# Refining a nanobody against a bacterial CPXCG motif-containing cysteine-rich protein

The surface this nanobody covers on its target, a bacterial CPXCG motif-containing cysteine-rich protein, combines strands and loops. Acidic side chains mark one part, and cysteines and alanines another.

Target sequence: MSQSKCPVCNCKQFHVKNPDDEYDVYEFECREGEICFEEDLDDEECPVVADDTETYCNACAWHDKFAKIKK

Starting nanobody: QLQLQESGPGLVKPSETLSLTCTVSGGSYSLLDYLWGWIRQPPGKGLEWIGHIYDGVITHYNPSLENRVTISVDTSKNQFSLKLSSVTAADTAVYYCARVVPRGHRPGELLIRYRGQGTLVTVSS

Backbone model:
């Protein structure tokens, strides 16, 4: 079963930043290319995570384009 | 929804060890998959990062405290803990446990995602 992992620390949890608020993030896992946001994210403001979206590891300093961890 | 609750003695004598436990509930996530931290706020001062732990074994501590701090995880109890040895009055603070994510390149640059209510620990004779 394909699950995306951070290439540095193997963490399965990632986030993207809210462009309108630098202190707000959207956390997710990625399984077989599918974005699964954290369960308490349920409003219509779910972000688009595209291949070129800057994506951050939840456990270390790694960040890069989403395409780098998409599987 | 994830809930965090600090527990431990509110009064600790100088030179003794401050020991706190954070109980994590309300989530379906393994404690090993997340970054868990301890922060504190001394009276009249801002928040100070103490340390955090990932995967039950990977720790980062504030360099100013690192010789006195141990953070550990007990997955069987859904708890993680703080021990701070050789305390002085300067260690009096409100202590918070938290689930955090990195914000920057340095270990102490963290964004708090969930935080407990906090517990006051007073170091006094």
């Amino acid at each position: 079963m394909s699950q995306s992992k951070c290439p540095v620390c193997n963490c399965k949890q990632f986030h993207v930043k809210n462009p309108d608020d630098e202190y707000d993030v959207y956390e997710f896992e990625c399984r077989e290319g599918e974005i699964c946001f954290e369960e308490d994210l349920d409003d219509e403001e779910c972000p688009v995570v595209a291949d070129d979206t800057e994506t951050y590891c939840n456990a270390c300093a790694w960040h890069d384009k989403f395409a780098k961890i998409k599987k | 929804q994830l809930q965090l609750q600090e527990s431990g003695p509110g009064l600790v004598k100088p030179s003794e060890t401050l020991s706190l436990t954070c109980t994590v509930s309300g989530g379906s996530y393994s404690l090993l998959d997340y970054l868990w931290g301890w922060i504190r706020q001394p009276p009249g001062k801002g928040l100070e990062w103490i340390g955090h732990i990932y995967d039950g074994v990977i720790t980062h501590y504030n360099p100013s405290l690192e010789n006195r701090v141990t953070i550990s995880v007990d997955t069987s109890k859904n708890q993680f803990s703080l021990k701070l040895s050789s305390v002085t009055a300067a260690d009096t603070a409100v202590y918070y446990c938290a689930r955090v994510v990195p914000r920057g390149h340095r270990p102490g640059e963290l964004l708090i995602r969930y935080r407990g209510q906090g517990t006051l620990v007073t170091v006094s004779s």

Numbering runs sequentially along each chain, without an antibody scheme. The binder's CDR1 and CDR2 loops meet target C11, K12, Q13 and A59, while CDR3 covers target H15, Y23, V25, E27, E38 and N58 through C60.

All structures and binding effects here come from computation, not experiment. Each step tests one mutation against the parent sequence, the best design so far, and only improvements are carried forward.

## Step 1: Y to R at position 114

Judged against the parent sequence, Y to R at position 114 confers improved predicted binding. Neither side chain holds a steady target contact from this CDR3 position, so contacts do not explain the gain. R114 is carried forward.

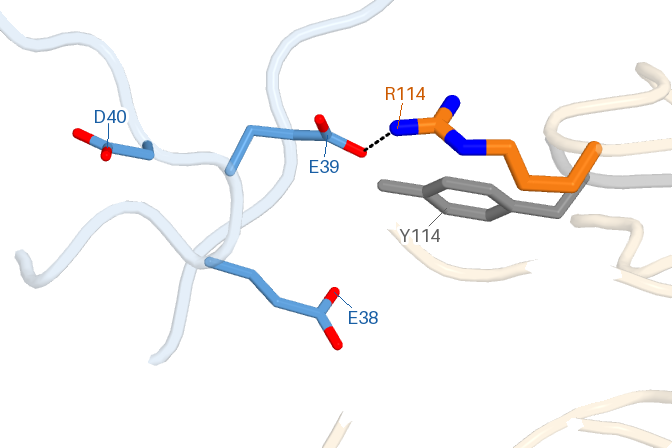
Y to R at position 114, with the old side chain gray, the new one orange, and target E38, E39 and D40 blue. These views use one predicted model apiece and draw its polar contacts as dashes; a bond that most other predictions lack is treated as absent in the text.

## Step 2: Y to R at position 34

Upon mutating Y to R at position 34, the complex is predicted to form far less readily. The CDR1 tyrosine rests on target Q13 and hydrogen-bonds to E38. The variant cannot be placed reliably, leaving the cause unclear.

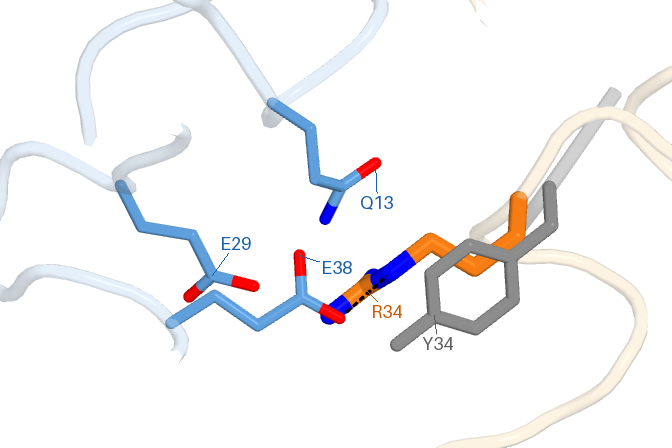
Y to R at position 34, with target Q13, E29 and E38.

## Step 3: Y to N at position 34

The variant with Y to N at position 34 is expected to bind about as strongly. Asparagine grazes target Q13 and loses the E38 bond, while binder L35 settles against target A59. The ring appears dispensable, but Y34 stays.

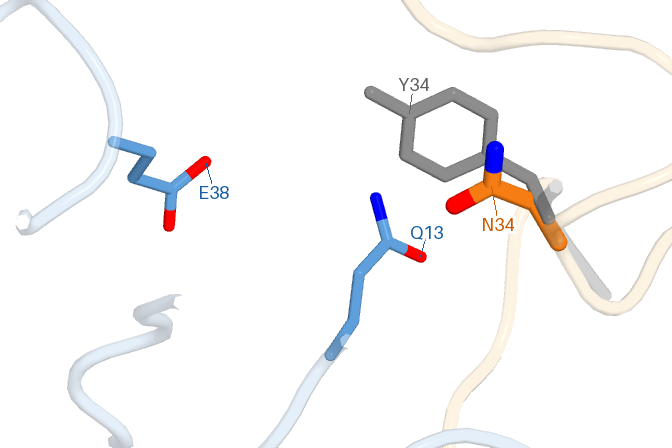
Y to N at position 34, with target Q13 and E38.

## Step 4: P to R at position 102

Carrying P to R at position 102, the nanobody is a stronger predicted binder than its parent. This CDR3 residue still lies against target N58, A59 and C60, and adds a backbone-to-backbone hydrogen bond with N58. Proline lacks an amide hydrogen, which may explain the gain. R102 joins the parent sequence.

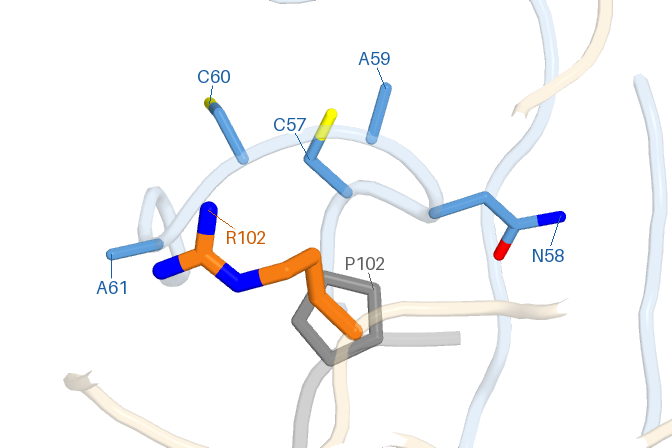
P to R at position 102, with target C57 through A61.

## Step 5: R to I at position 102

With R to I at position 102, predicted affinity worsens. Isoleucine keeps the backbone bond and the same packing partners, and binder L35 gains contact with target A59. Side-chain identity therefore seems to matter beyond that bond.

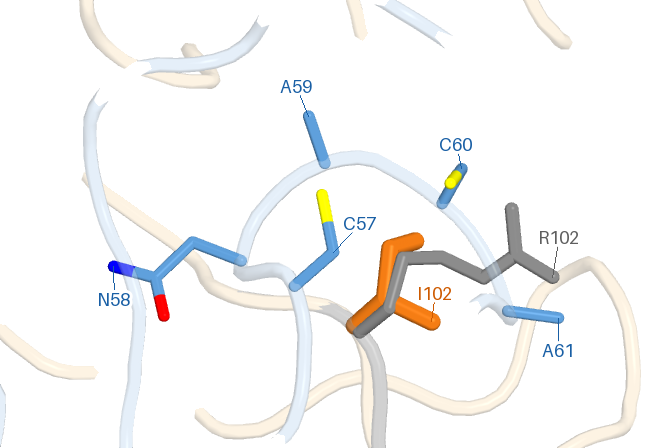
R to I at position 102, with target C57 through A61.

## Step 6: R to D at position 113

Against the parent sequence, R to D at position 113 confers greatly diminished predicted binding. This CDR3 arginine hydrogen-bonds to the backbone of target V25 and forms salt bridges with E27 and E38. Aspartate yields no dependable pose, plausibly because those glutamates repel it.

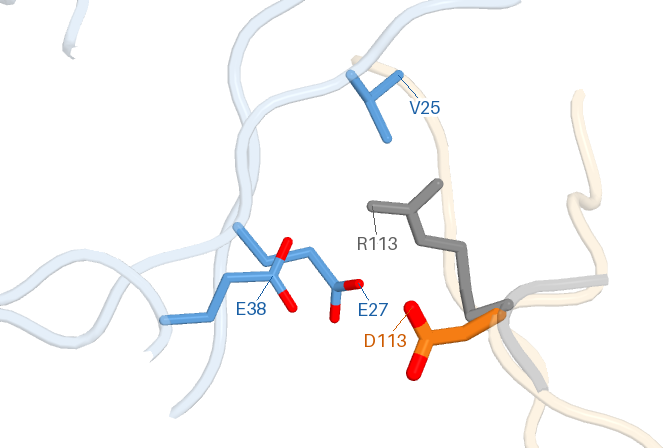
R to D at position 113, overlaid on the earlier design's pose, with target V25, E27 and E38.

## Step 7: R to N at position 99

After R to N at position 99, the modelled complex forms far less readily. The CDR3 arginine pairs with target E27, whereas the variant's placement is uncertain. Short, neutral asparagine probably cannot replace that salt bridge.

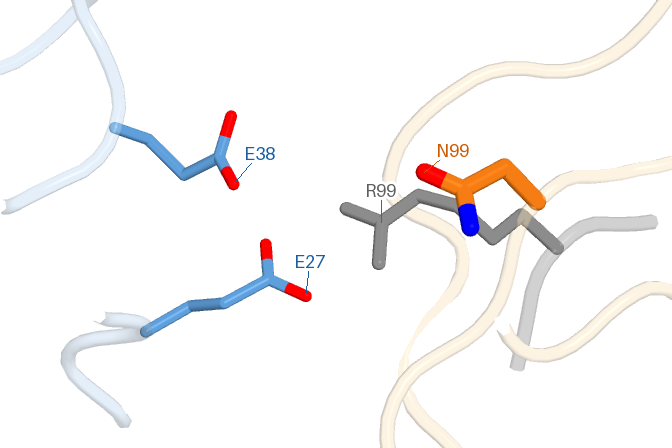
R to N at position 99, with target E27 and E38.

## Step 8: L to W at position 35

The variant with L to W at position 35 is predicted to bind far less strongly. In CDR1, leucine brushes target N58 and A59, while tryptophan presses on A59. Binder R113 gains a salt bridge to target D24, but binder R102 loses its packing against target N58, suggesting that the bulk unsettles CDR3.

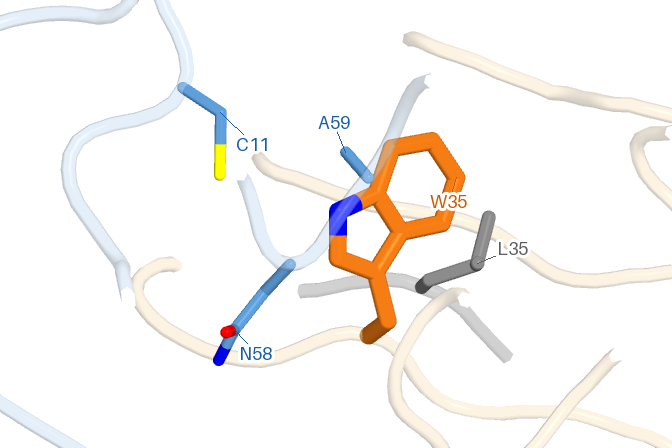
L to W at position 35, with target C11, N58 and A59.

## Step 9: V to T at position 101

Carrying V to T at position 101, the nanobody is a much weaker predicted binder. Both residues sit in CDR3 against target H15 and N58, and threonine adds a hydrogen bond to E27. Burying its hydroxyl may cost more than that bond returns.

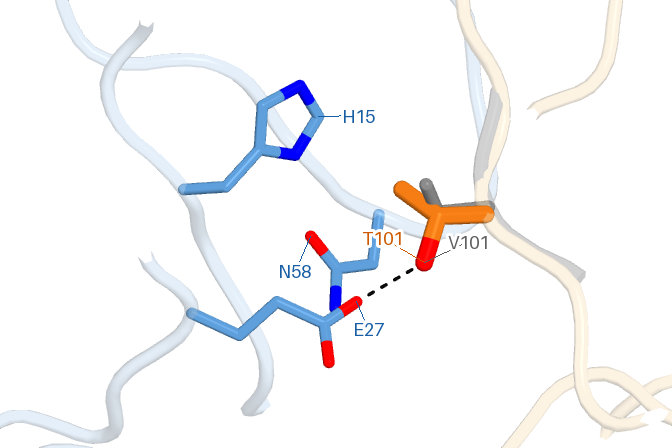
V to T at position 101, with target H15, E27 and N58.

## Step 10: V to H at position 101

With V to H at position 101, predicted affinity falls sharply. No reliable arrangement replaces valine's fit against target H15 and N58. Histidine is larger and more polar, so both mutations suggest a site suited to a small hydrophobic group.

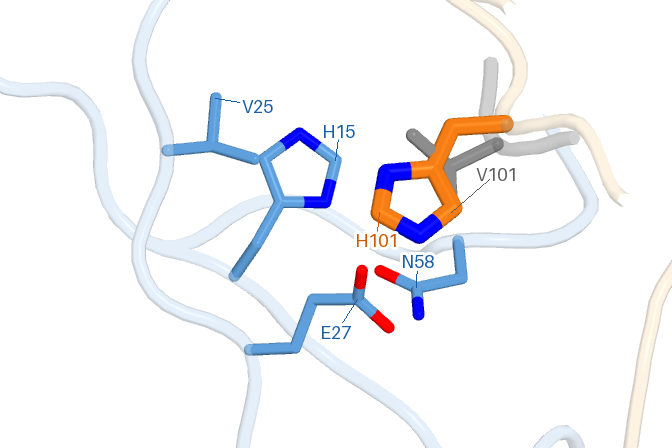
V to H at position 101, with target H15, V25, E27 and N58.

## Step 11: R to Q at position 113

Relative to the parent sequence, R to Q at position 113 confers diminished predicted binding. Glutamine touches and hydrogen-bonds to target E27 but loses the V25 contacts and the salt bridges. A new backbone hydrogen bond from binder R102 to target H15 apparently cannot compensate.

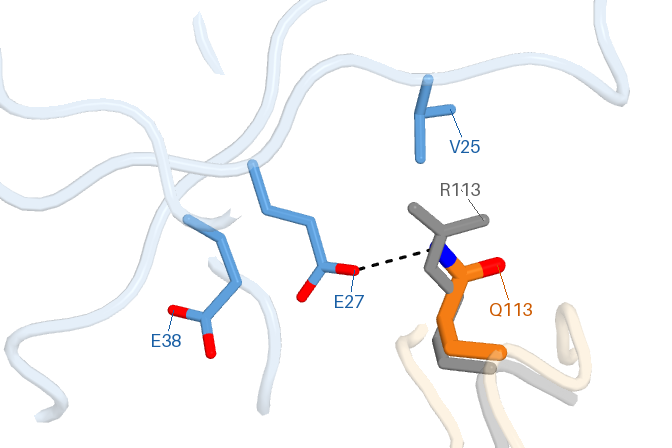
R to Q at position 113, with target V25, E27 and E38.

## Step 12: G to F at position 104

Upon mutating G to F at position 104, the complex is expected to form much less readily. Glycine skims target A61, while phenylalanine covers Y56, A61 and H63. Binder L35 and R113 gain contacts too, but binder V101 loses its packing on target H15. The ring may distort CDR3.

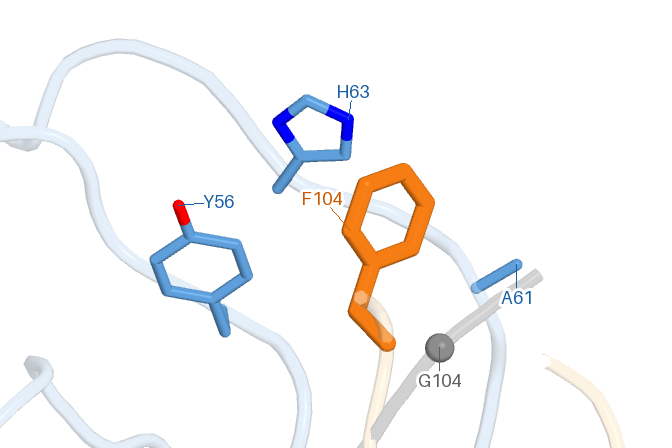
G to F at position 104, with target Y56, A61 and H63.

## Step 13: R to H at position 99

The variant with R to H at position 99 is predicted to bind less strongly. Histidine rests against target E27, with a hydrogen bond replacing the salt bridge. As with asparagine, losing positive charge and reach is the likely cost.

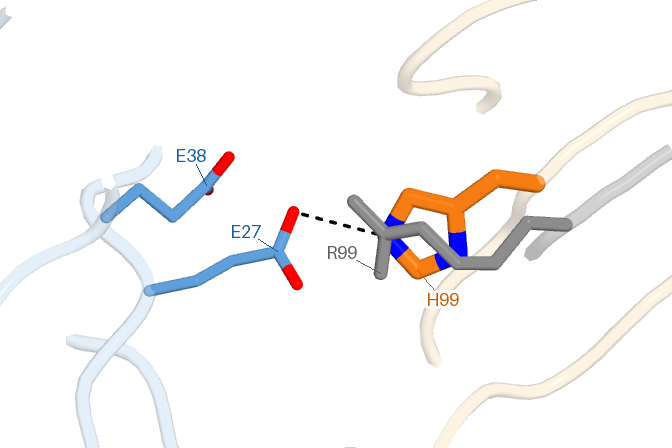
R to H at position 99, with target E27 and E38.

## Step 14: R to F at position 102

Carrying R to F at position 102, the nanobody is a weaker predicted binder than its parent. The backbone bond persists, but packing shifts from target N58 toward A61, and binder Y34 loses its packing on target Q13. Like isoleucine, this hydrophobic residue seems a poorer match than arginine.

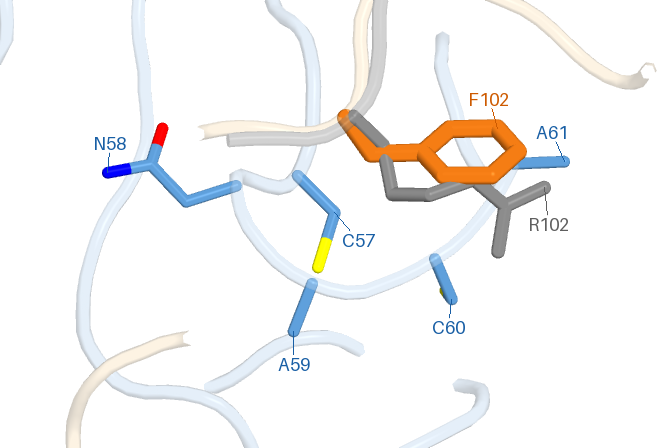
R to F at position 102, with target C57 through A61.

## Step 15: Y to F at position 54

With Y to F at position 54, predicted affinity improves. The CDR2 ring keeps target C11 and A59 and now reaches C9, although binder D33 loses its salt bridge to target K12. Removing the hydroxyl probably suits this largely nonpolar patch. F54 joins the parent sequence.

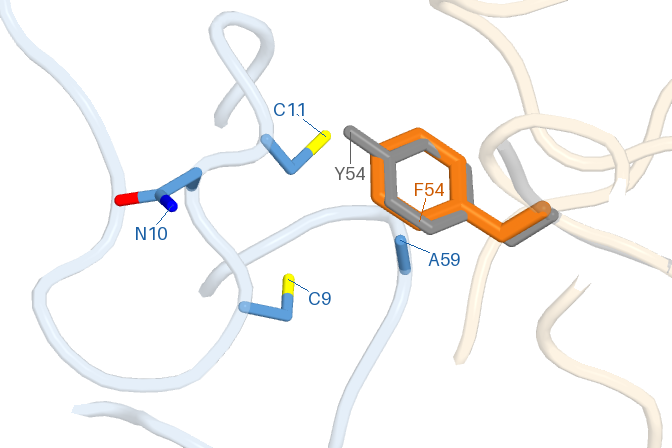
Y to F at position 54, with target C9, N10, C11 and A59.

## Step 16: R to F at position 102, alongside F54

Judged against the new parent sequence, R to F at position 102 confers greatly diminished predicted binding. Phenylalanine retains arginine's contacts and adds a backbone hydrogen bond to target H15. Binder R103 also gains target K17 and E22, and binder R113 gains target V25. These contacts leave the loss unexplained.

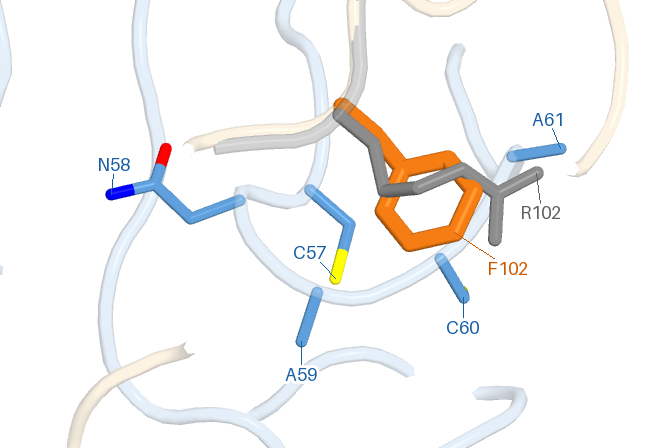
R to F at position 102, with target C57 through A61.

## Step 17: R to I at position 113

After R to I at position 113, the modelled complex forms less readily. Isoleucine scarcely reaches target E27, arginine's salt-bridge partner, and binder R99 loses its bridge to target E38. Again, positive charge appears important here.

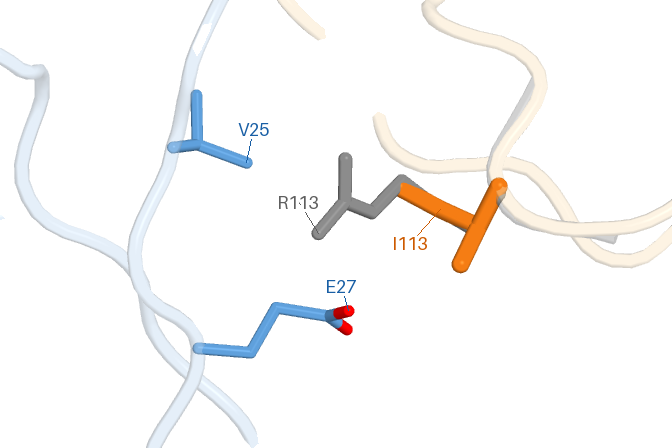
R to I at position 113, with target V25 and E27.

## Step 18: Y to R at position 29

The variant with Y to R at position 29 is expected to bind about as strongly. This CDR1 residue trades a hydrogen bond to target E38 for packing on Q13 and a salt bridge with E29. Repulsion from nearby target R31 may offset any benefit. The binder keeps Y29.

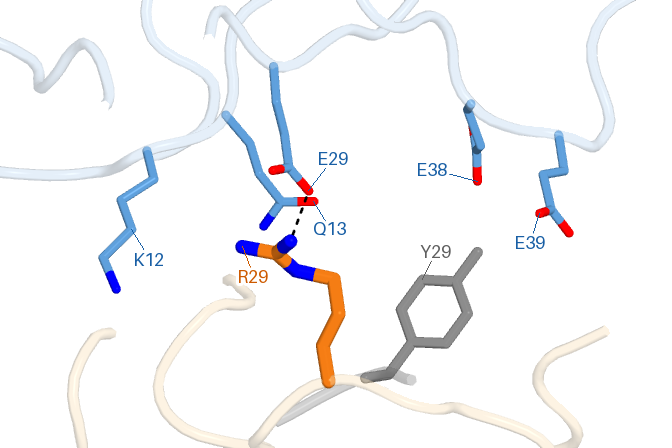
Y to R at position 29, with target K12, Q13, E29, E38 and E39.

## The resulting design

The best design combines Y to F at position 54, P to R at position 102 and Y to R at position 114. Its predicted binding is far better than the starting nanobody's, and its interface is modelled with confidence.

Final sequence: QLQLQESGPGLVKPSETLSLTCTVSGGSYSLLDYLWGWIRQPPGKGLEWIGHIFDGVITHYNPSLENRVTISVDTSKNQFSLKLSSVTAADTAVYYCARVVRRGHRPGELLIRRRGQGTLVTVSS

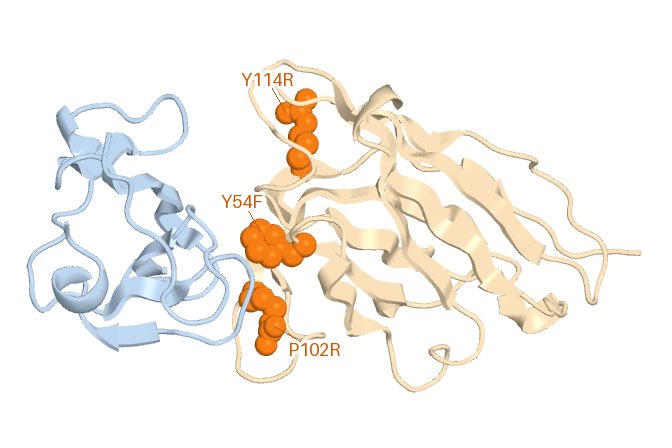
The final complex, with the target pale blue, the binder pale orange and the mutated side chains as orange spheres.

## What this target wants from a binder

The predictions favor arginines at binder positions 99 and 113, facing the acidic patch around target E27 and E38. They favor a small hydrophobic valine at 101 against target H15 and N58, and a nonpolar phenylalanine at 54 against target C9, C11 and A59. At 102, arginine fares best of the residues tried, with its backbone bonded to target N58. Arginine also helps at 114, without steady contact.

Binder R103 and L111 cover target Y23 but remain untested. Position 29 tolerates arginine, while 34 accepts asparagine but not arginine. The predictions argue against removing or reversing the charge at 99 or 113, polar residues at 101, isoleucine or phenylalanine at 102, and bulky rings at 35 or 104, even when such mutations add contacts.